User: How can a small helical binder cover a site where greasy side chains lie among charged groups and exposed backbone? The target is F-box protein 36.

Target sequence: MASLLKETLFQTSAQAPAPSKDFFQFAVTKSEVIWRWWKISLRSEFRKTKPGELRENHTDFLDDASLHVQIGVVFGSNILDYSRRLCQGQFDFLERLPDYLLLYIFSFLDLEDIARLSQTSHRLKKLCSSNDLWELIVETSCDTITPEMRALAHEVGWKQFFFTNKLQLQVQLRRRREKQLVLPEEPRL

Starting binder: SRRLLLKHIAKFLVVYVGSIEGYLTLEEHKRELSKLYRILKEADPESAEEAKKGYEDAIASGSVIKLIKALVEILMYLIEILASM

The two are predicted to dock like this:
């Protein structure tokens, strides 16, 4: 996994609504909004005109009502709303990560944090309630998962299995931490 | 260690979610960002140098938006480090 966020977060292009023939490009990068336009003209003197370009940092873009209107006219309100969220730091960062990676990462979280995440989106709610996640949580909470435990977890689901056995698992975690603190390894000579 | 880095990434993904949902005060944003920057500096000083200006600008600002952007940038570096391990 090389890079999760490219310099360009979002980019699109479109021709303006009729009767205009102007062409527009709109990009949101990590630091700027970039607005480009090509004026389409039949007059030869305008055919050599380079595209116009406006660059704004995210803060200035959020306050640029004139540009918001232009984006709304050319690209619609959904793209405008998305770009404003990106400029506010509300990246779809988690949406770009595959489920298997999120499940693995989430398995290291405390229960309070998992509960908080489950209340934020449909995707996170599904991941936080998934059997794959709760199997990982039980595996990190126990030294050994017996065939009997697996059979029960398969029948009732790993999340329900975890909460039904939570006190017992918490006792096991406490004993593991106490053993690690009390039993230093002897040096070998 | 890979396991310790994973724990840090997981915790700060939760901080990121809390940040965009508006659950953190300005001081909590600064405190958590400072912790995350220190973790990056220990893990990869070269990446921390690249992130330093954005981090310092965010800490000095009264801007939650800048603090969120700096948090995401540092998380991105840590995930890249994890992927290279």
């Amino acid at each position: 996994m090389a890079s999760l966020l490219k310099e360009t977060l979002f980019q699109t292009s479109a021709q303006a609504p009729a009767p205009s023939k102007d062409f527009f490009q709109f990009a949101v990068t990590k630091s700027e909004v970039i607005w480009r336009w090509w004026k389409i003209s039949l007059r030869s003197e305008f055919r050599k005109t380079k595209p116009g370009e406006l660059r704004e940092n995210h803060t200035d873009f959020l306050d640029d009502a004139s540009l918001h209107v232009q984006i709304g006219v050319v690209f619609g309100s959904n793209i405008l709303d998305y770009s404003r969220r990106l400029c506010q730091g509300q990246f779809d960062f988690l949406e770009r990560l595959p489920d298997y990676l999120l499940l693995y990462i989430f398995s290291f979280l405390d229960l309070e944090d998992i509960a908080r995440l489950s209340q934020t989106s449909h995707r996170l709610k599904k991941l936080c309630s998934s059997n794959d996640l709760w199997e990982l949580i039980v595996e990190t909470s126990c030294d050994t998962i017996t065939p009997e435990m697996r059979a029960l977890a398969h029948e009732v689901g790993w999340k329900q299995f975890f909460f039904t056995n939570k006190l017992q698992l918490q006792v096991q975690l406490r004993r593991r931490r106490e053993k690690q603190l009390v039993l230093p390894e002897e040096p070998r000579l | 260690s890979r396991r310790l880095l994973l724990k840090h990434i997981a915790k700060f993904l939760v901080v990121y979610v809390g940040s965009i949902e508006g659950y953190l005060t300005l001081e909590e944003h600064k405190r958590e960002l400072s912790k995350l920057y220190r973790i990056l500096k220990e893990a990869d000083p070269e990446s921390a140098e690249e992130a330093k200006k954005g981090y310092e600008d965010a800490i000095a600002s009264g801007s939650v938006i800048k603090l969120i952007k700096a948090l995401v940038e540092i998380l991105m570096y840590l995930i890249e480090i994890l992927a290279s391990m």

Model: It has to bury nonpolar surface while leaving polar groups with partners or water. The starting binder approaches this with helices 1 and 4. All structures and changes in binding here are predictions, not measurements. Each variant is compared with the parent, the best binder so far.

User: What does I20L do?

Model: I20L ties with the parent by the score and is not kept. On helix 1, isoleucine grazes target Q90, and leucine only brushes G89 and Q90.

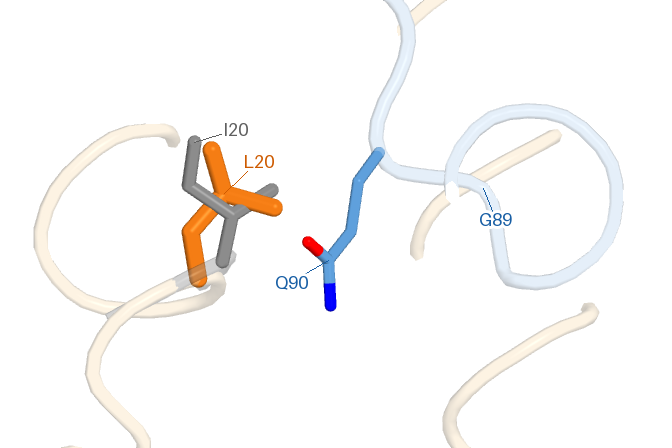
I20L near target G89 and Q90, with the old side chain gray, the new one orange and target residues blue. The close-ups each come from a single predicted structure, whose polar contacts are dashed; the text follows the consensus of the predictions, so the two can differ.

User: And Y77F, on helix 4?

Model: Y77F is inferior by the score, so tyrosine stays. It has no lasting target contact, and the variant cannot be placed reliably, leaving the cost of removing the hydroxyl unexplained.

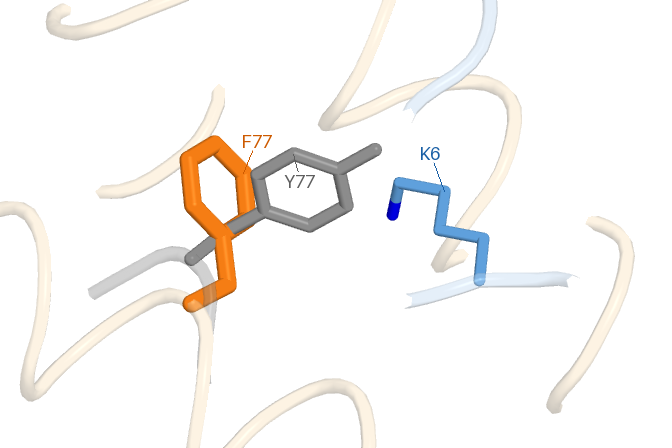
Y77F with target K6.

User: What about I68R?

Model: I68R is far superior by the score and becomes the parent. Like isoleucine, this helix 4 arginine rests against target G89, but it also hydrogen-bonds to the backbone of Q88. Its long, donor-rich side chain plausibly suits exposed backbone.

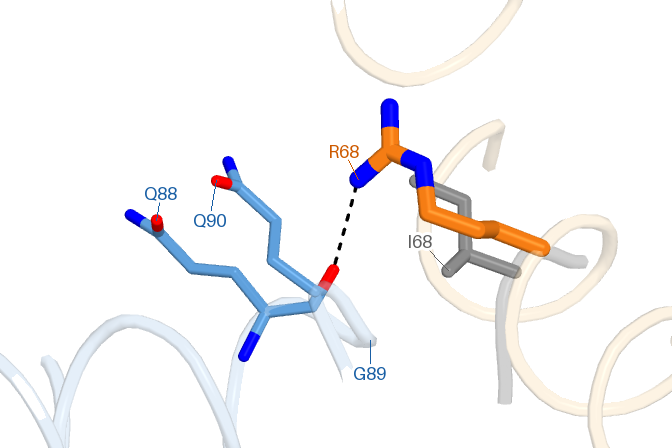
I68R with target Q88, G89 and Q90.

User: How does M76L fare?

Model: By the score, M76L is inferior and is dropped. Methionine on helix 4 touches target L4, F91 and F93; leucine trades L4 for L5. Binder E80 picks up target L4 but loses its hydrogen bond to S3. Flexible methionine may fit this nonpolar patch better than branched leucine.

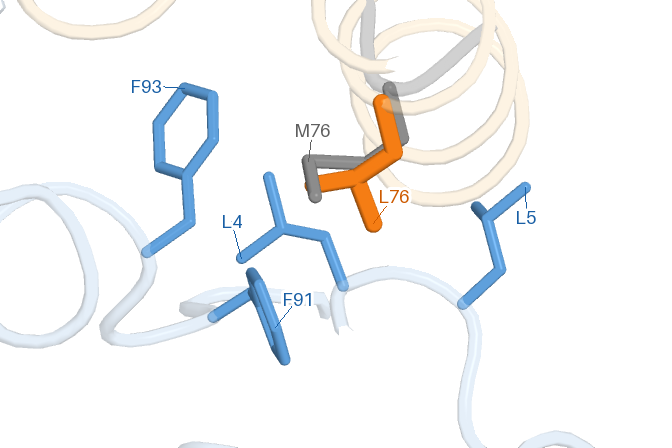
M76L among target L4, L5, F91 and F93.

User: What happens with R68K?

Model: R68K is far inferior by the score, so arginine remains. Arginine engages target Q88 and G89, whereas the lysine variant has no trustworthy placement to inspect. Positive charge alone appears insufficient.

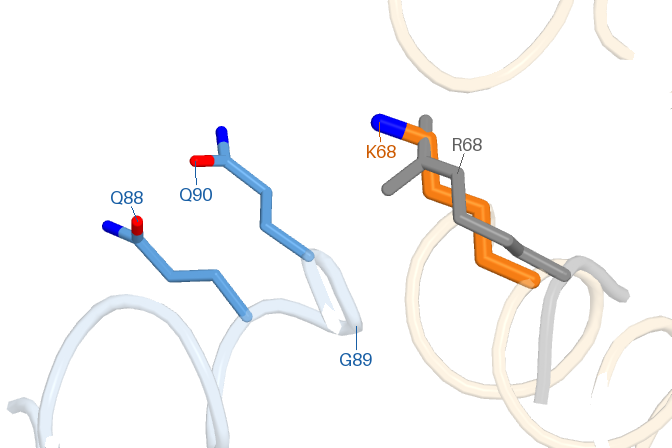
R68K with target Q88, G89 and Q90.

User: And Y23E, in a binder loop?

Model: Y23E is superior by the score and is carried forward. Neither residue holds a steady target contact in this comparison, so the cause is unclear. Elsewhere, binder E73 gains a salt bridge to target K30 and binder L6 reaches target I105, while binder M76 leaves target F91.

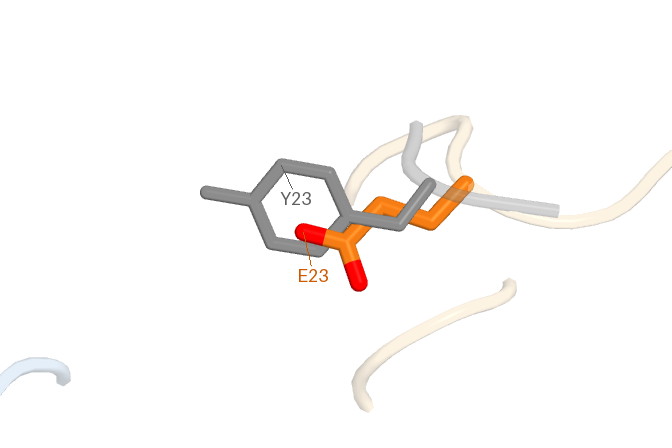
Y23E, with no target residue close enough to draw.

User: What comes of L6A?

Model: L6A gives a new parent, far superior by the score. Leucine touches target Y104, I105 and F108; alanine keeps the two aromatics. Binder R2 now meets target Y104, and binder K7 and A10 meet target F108, though binder V14 and V17 lose target L109 and L117, respectively. A smaller side chain may let this end of helix 1 settle closer.

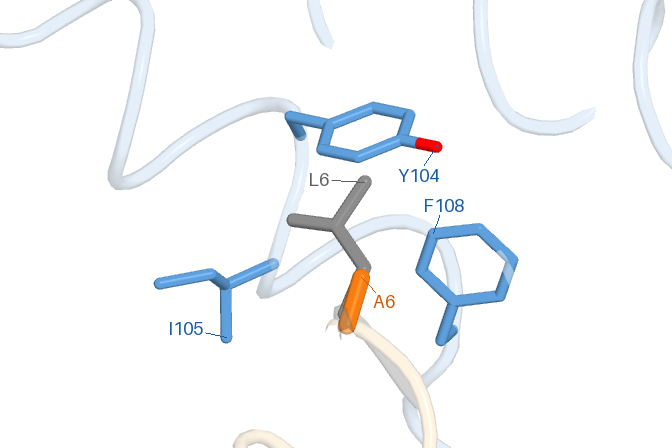
L6A against target Y104, I105 and F108.

User: Does L4V matter?

Model: L4V leaves the score about level, and the parent stands. Neither side chain at this helix 1 position steadily touches the target.

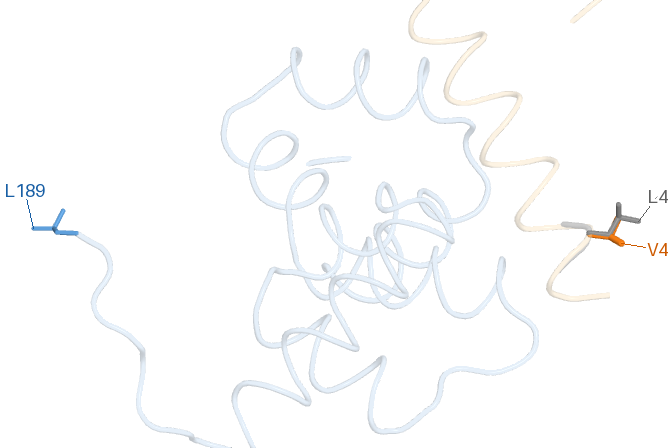
L4V with target L189.

User: How about A10G?

Model: A10G is comparable by the score and is not adopted. Alanine on helix 1 nestles against target I105, F108 and L109, while glycine only skims I105 and L109. Shifts elsewhere, including a salt bridge from binder K11 to target D113, may offset the lost packing.

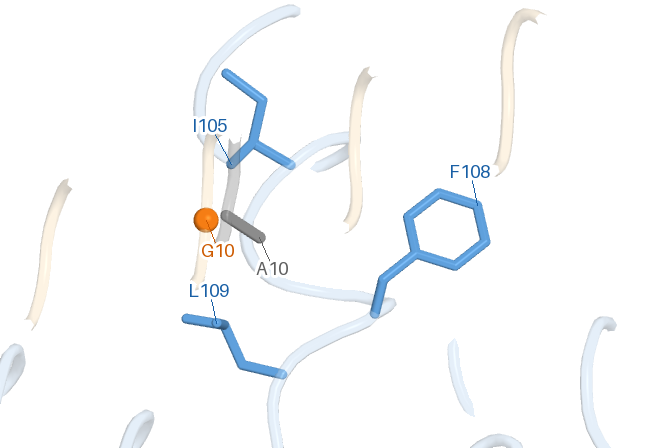
A10G beside target I105, F108 and L109.

User: And E23Q?

Model: E23Q matches the parent by the score, so glutamate stays. In the current parent, this loop residue forms a salt bridge with target R116; glutamine hydrogen-bonds to it instead. A neutral polar partner apparently suffices.

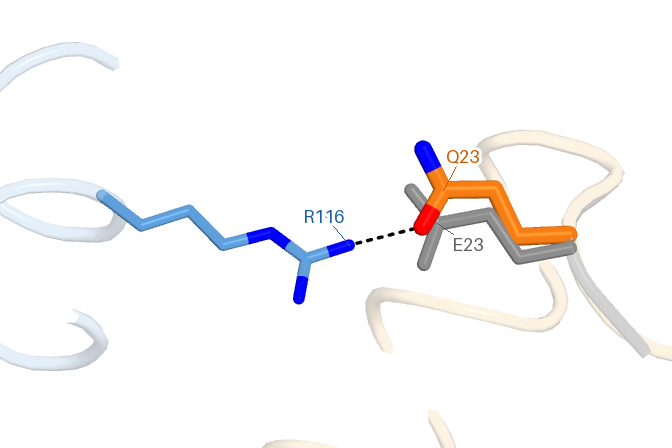
E23Q with target R116.

User: What does A6F do?

Model: A6F proves inferior by the score and is set aside. Phenylalanine adds target L101 and I105 to alanine's contacts, but binder R2, A10 and L13 lose target Y104, F108 and F106, respectively. As with leucine, bulk here probably hinders the rest of the helix.

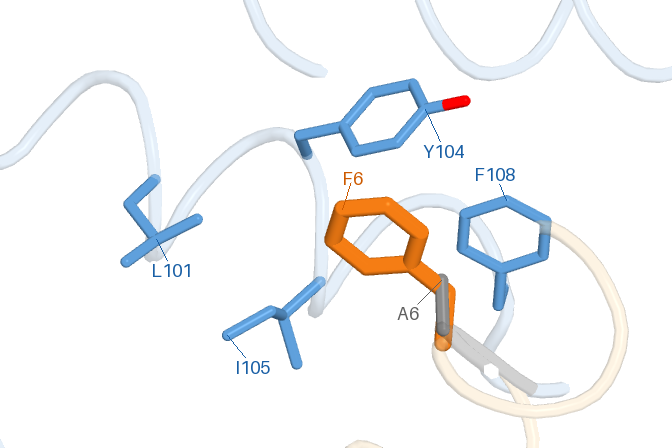
A6F among target L101, Y104, I105 and F108.

User: What about V17R, further along helix 1?

Model: The score is essentially unchanged by V17R, and valine is retained. Valine grazes target R116 and L117; arginine lies against L117 and hydrogen-bonds to T120. Binder E21 loses its salt bridge to target R116, perhaps cancelling the gain.

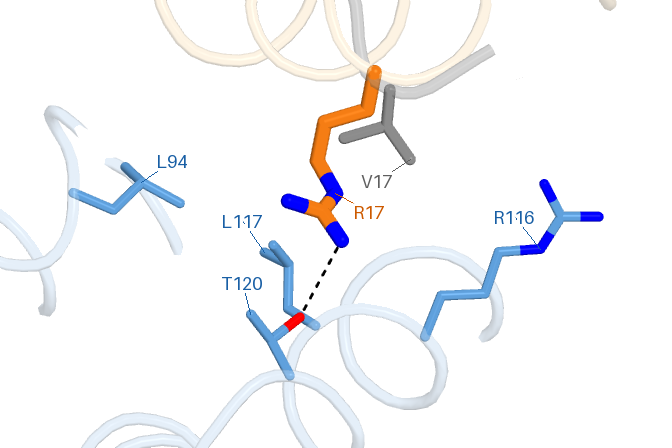
V17R with target L94, R116, L117 and T120.

User: How does A10K compare?

Model: Far inferior by the score, A10K is rejected. Of alanine's partners, lysine keeps only target L109. Binder L13 also loses target L94 and F106, and binder V14 loses target D113. A long, charged side chain likely cannot fit this snug nonpolar spot.

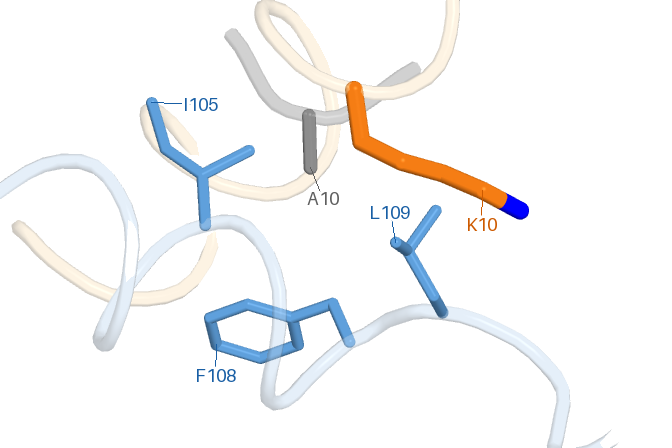
A10K beside target I105, F108 and L109.

User: And K7R?

Model: K7R is on a par by the score, leaving the parent in place. Both helix 1 side chains lean on target F108, presumably in much the same way.

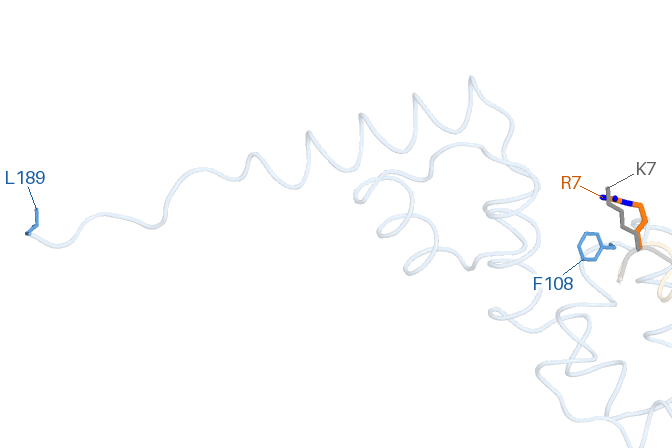
K7R with target F108 and L189.

User: What of K7F?

Model: K7F also ties by the score and is not kept. The ring meets target F108 as lysine does, suggesting that this contact needs no charge.

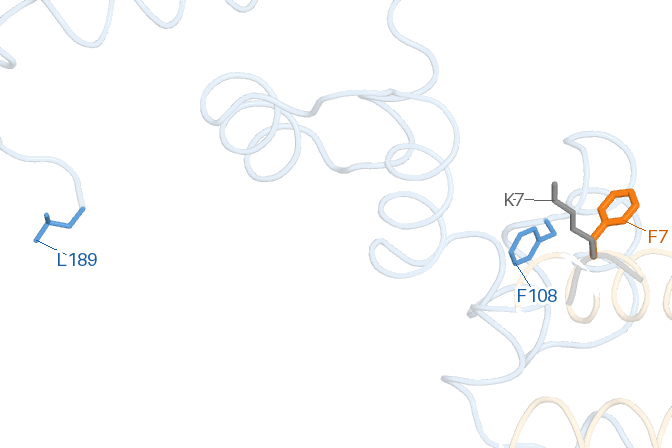
K7F with target F108 and L189.

User: How does Y16L turn out?

Model: By the score, Y16L is roughly equivalent, and tyrosine stays. Leucine preserves this helix 1 contact with target F93 but gives up hydrogen bonds to the backbone of G89 and F91. Those bonds seem dispensable.

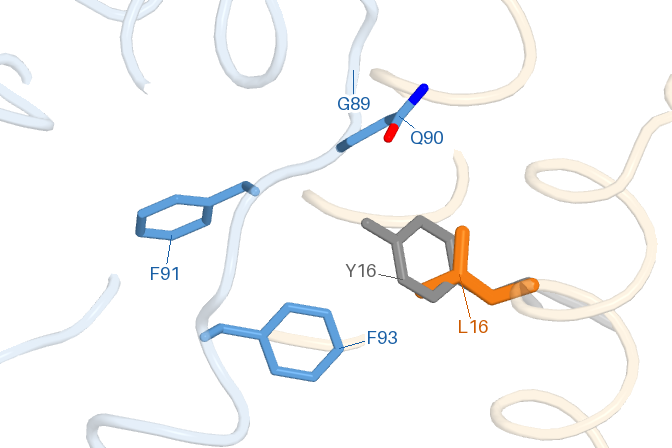
Y16L with target G89, Q90, F91 and F93.

User: Which design is best overall?

Model: The variant carrying L6A, Y23E and I68R, which is far superior to the start by the score and has a confidently predicted interface.

Its sequence: SRRLLAKHIAKFLVVYVGSIEGELTLEEHKRELSKLYRILKEADPESAEEAKKGYEDAIASGSVIKLRKALVEILMYLIEILASM

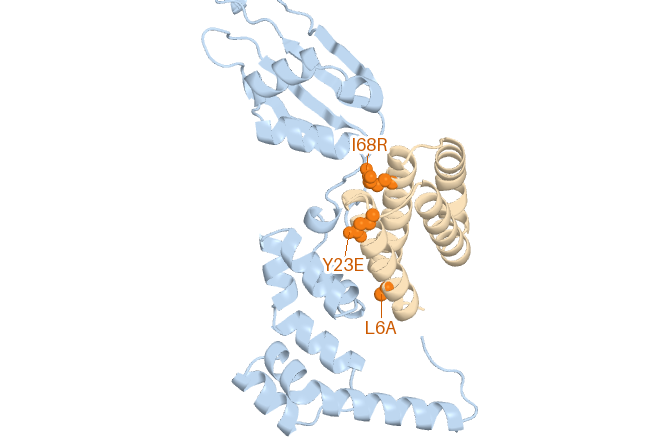
The final complex, with the target pale blue, the binder pale orange and side chains that differ from the start as orange spheres.

User: So what does this target want from a binder?

Model: The predictions favor small residues at binder positions 6 and 10, where helix 1 crosses target Y104, I105, F108 and L109. Alanine suits both, and glycine is tolerated at 10. Nonpolar binder L13, V72, M76 and I79 cover the patch around target F91 and F93, though of these only position 76 is varied, with methionine preferred to leucine.

At the polar edges, they favor arginine at binder 68, bonding to the backbone of target Q88, and glutamate or glutamine at binder 23, near target R116. Binder positions 4, 7, 16, 17 and 20 tolerate the substitutions tried.

For predicted binding, avoid bulk at binder position 6, lysine at 10 or 68, leucine at 76, and phenylalanine in place of Y77.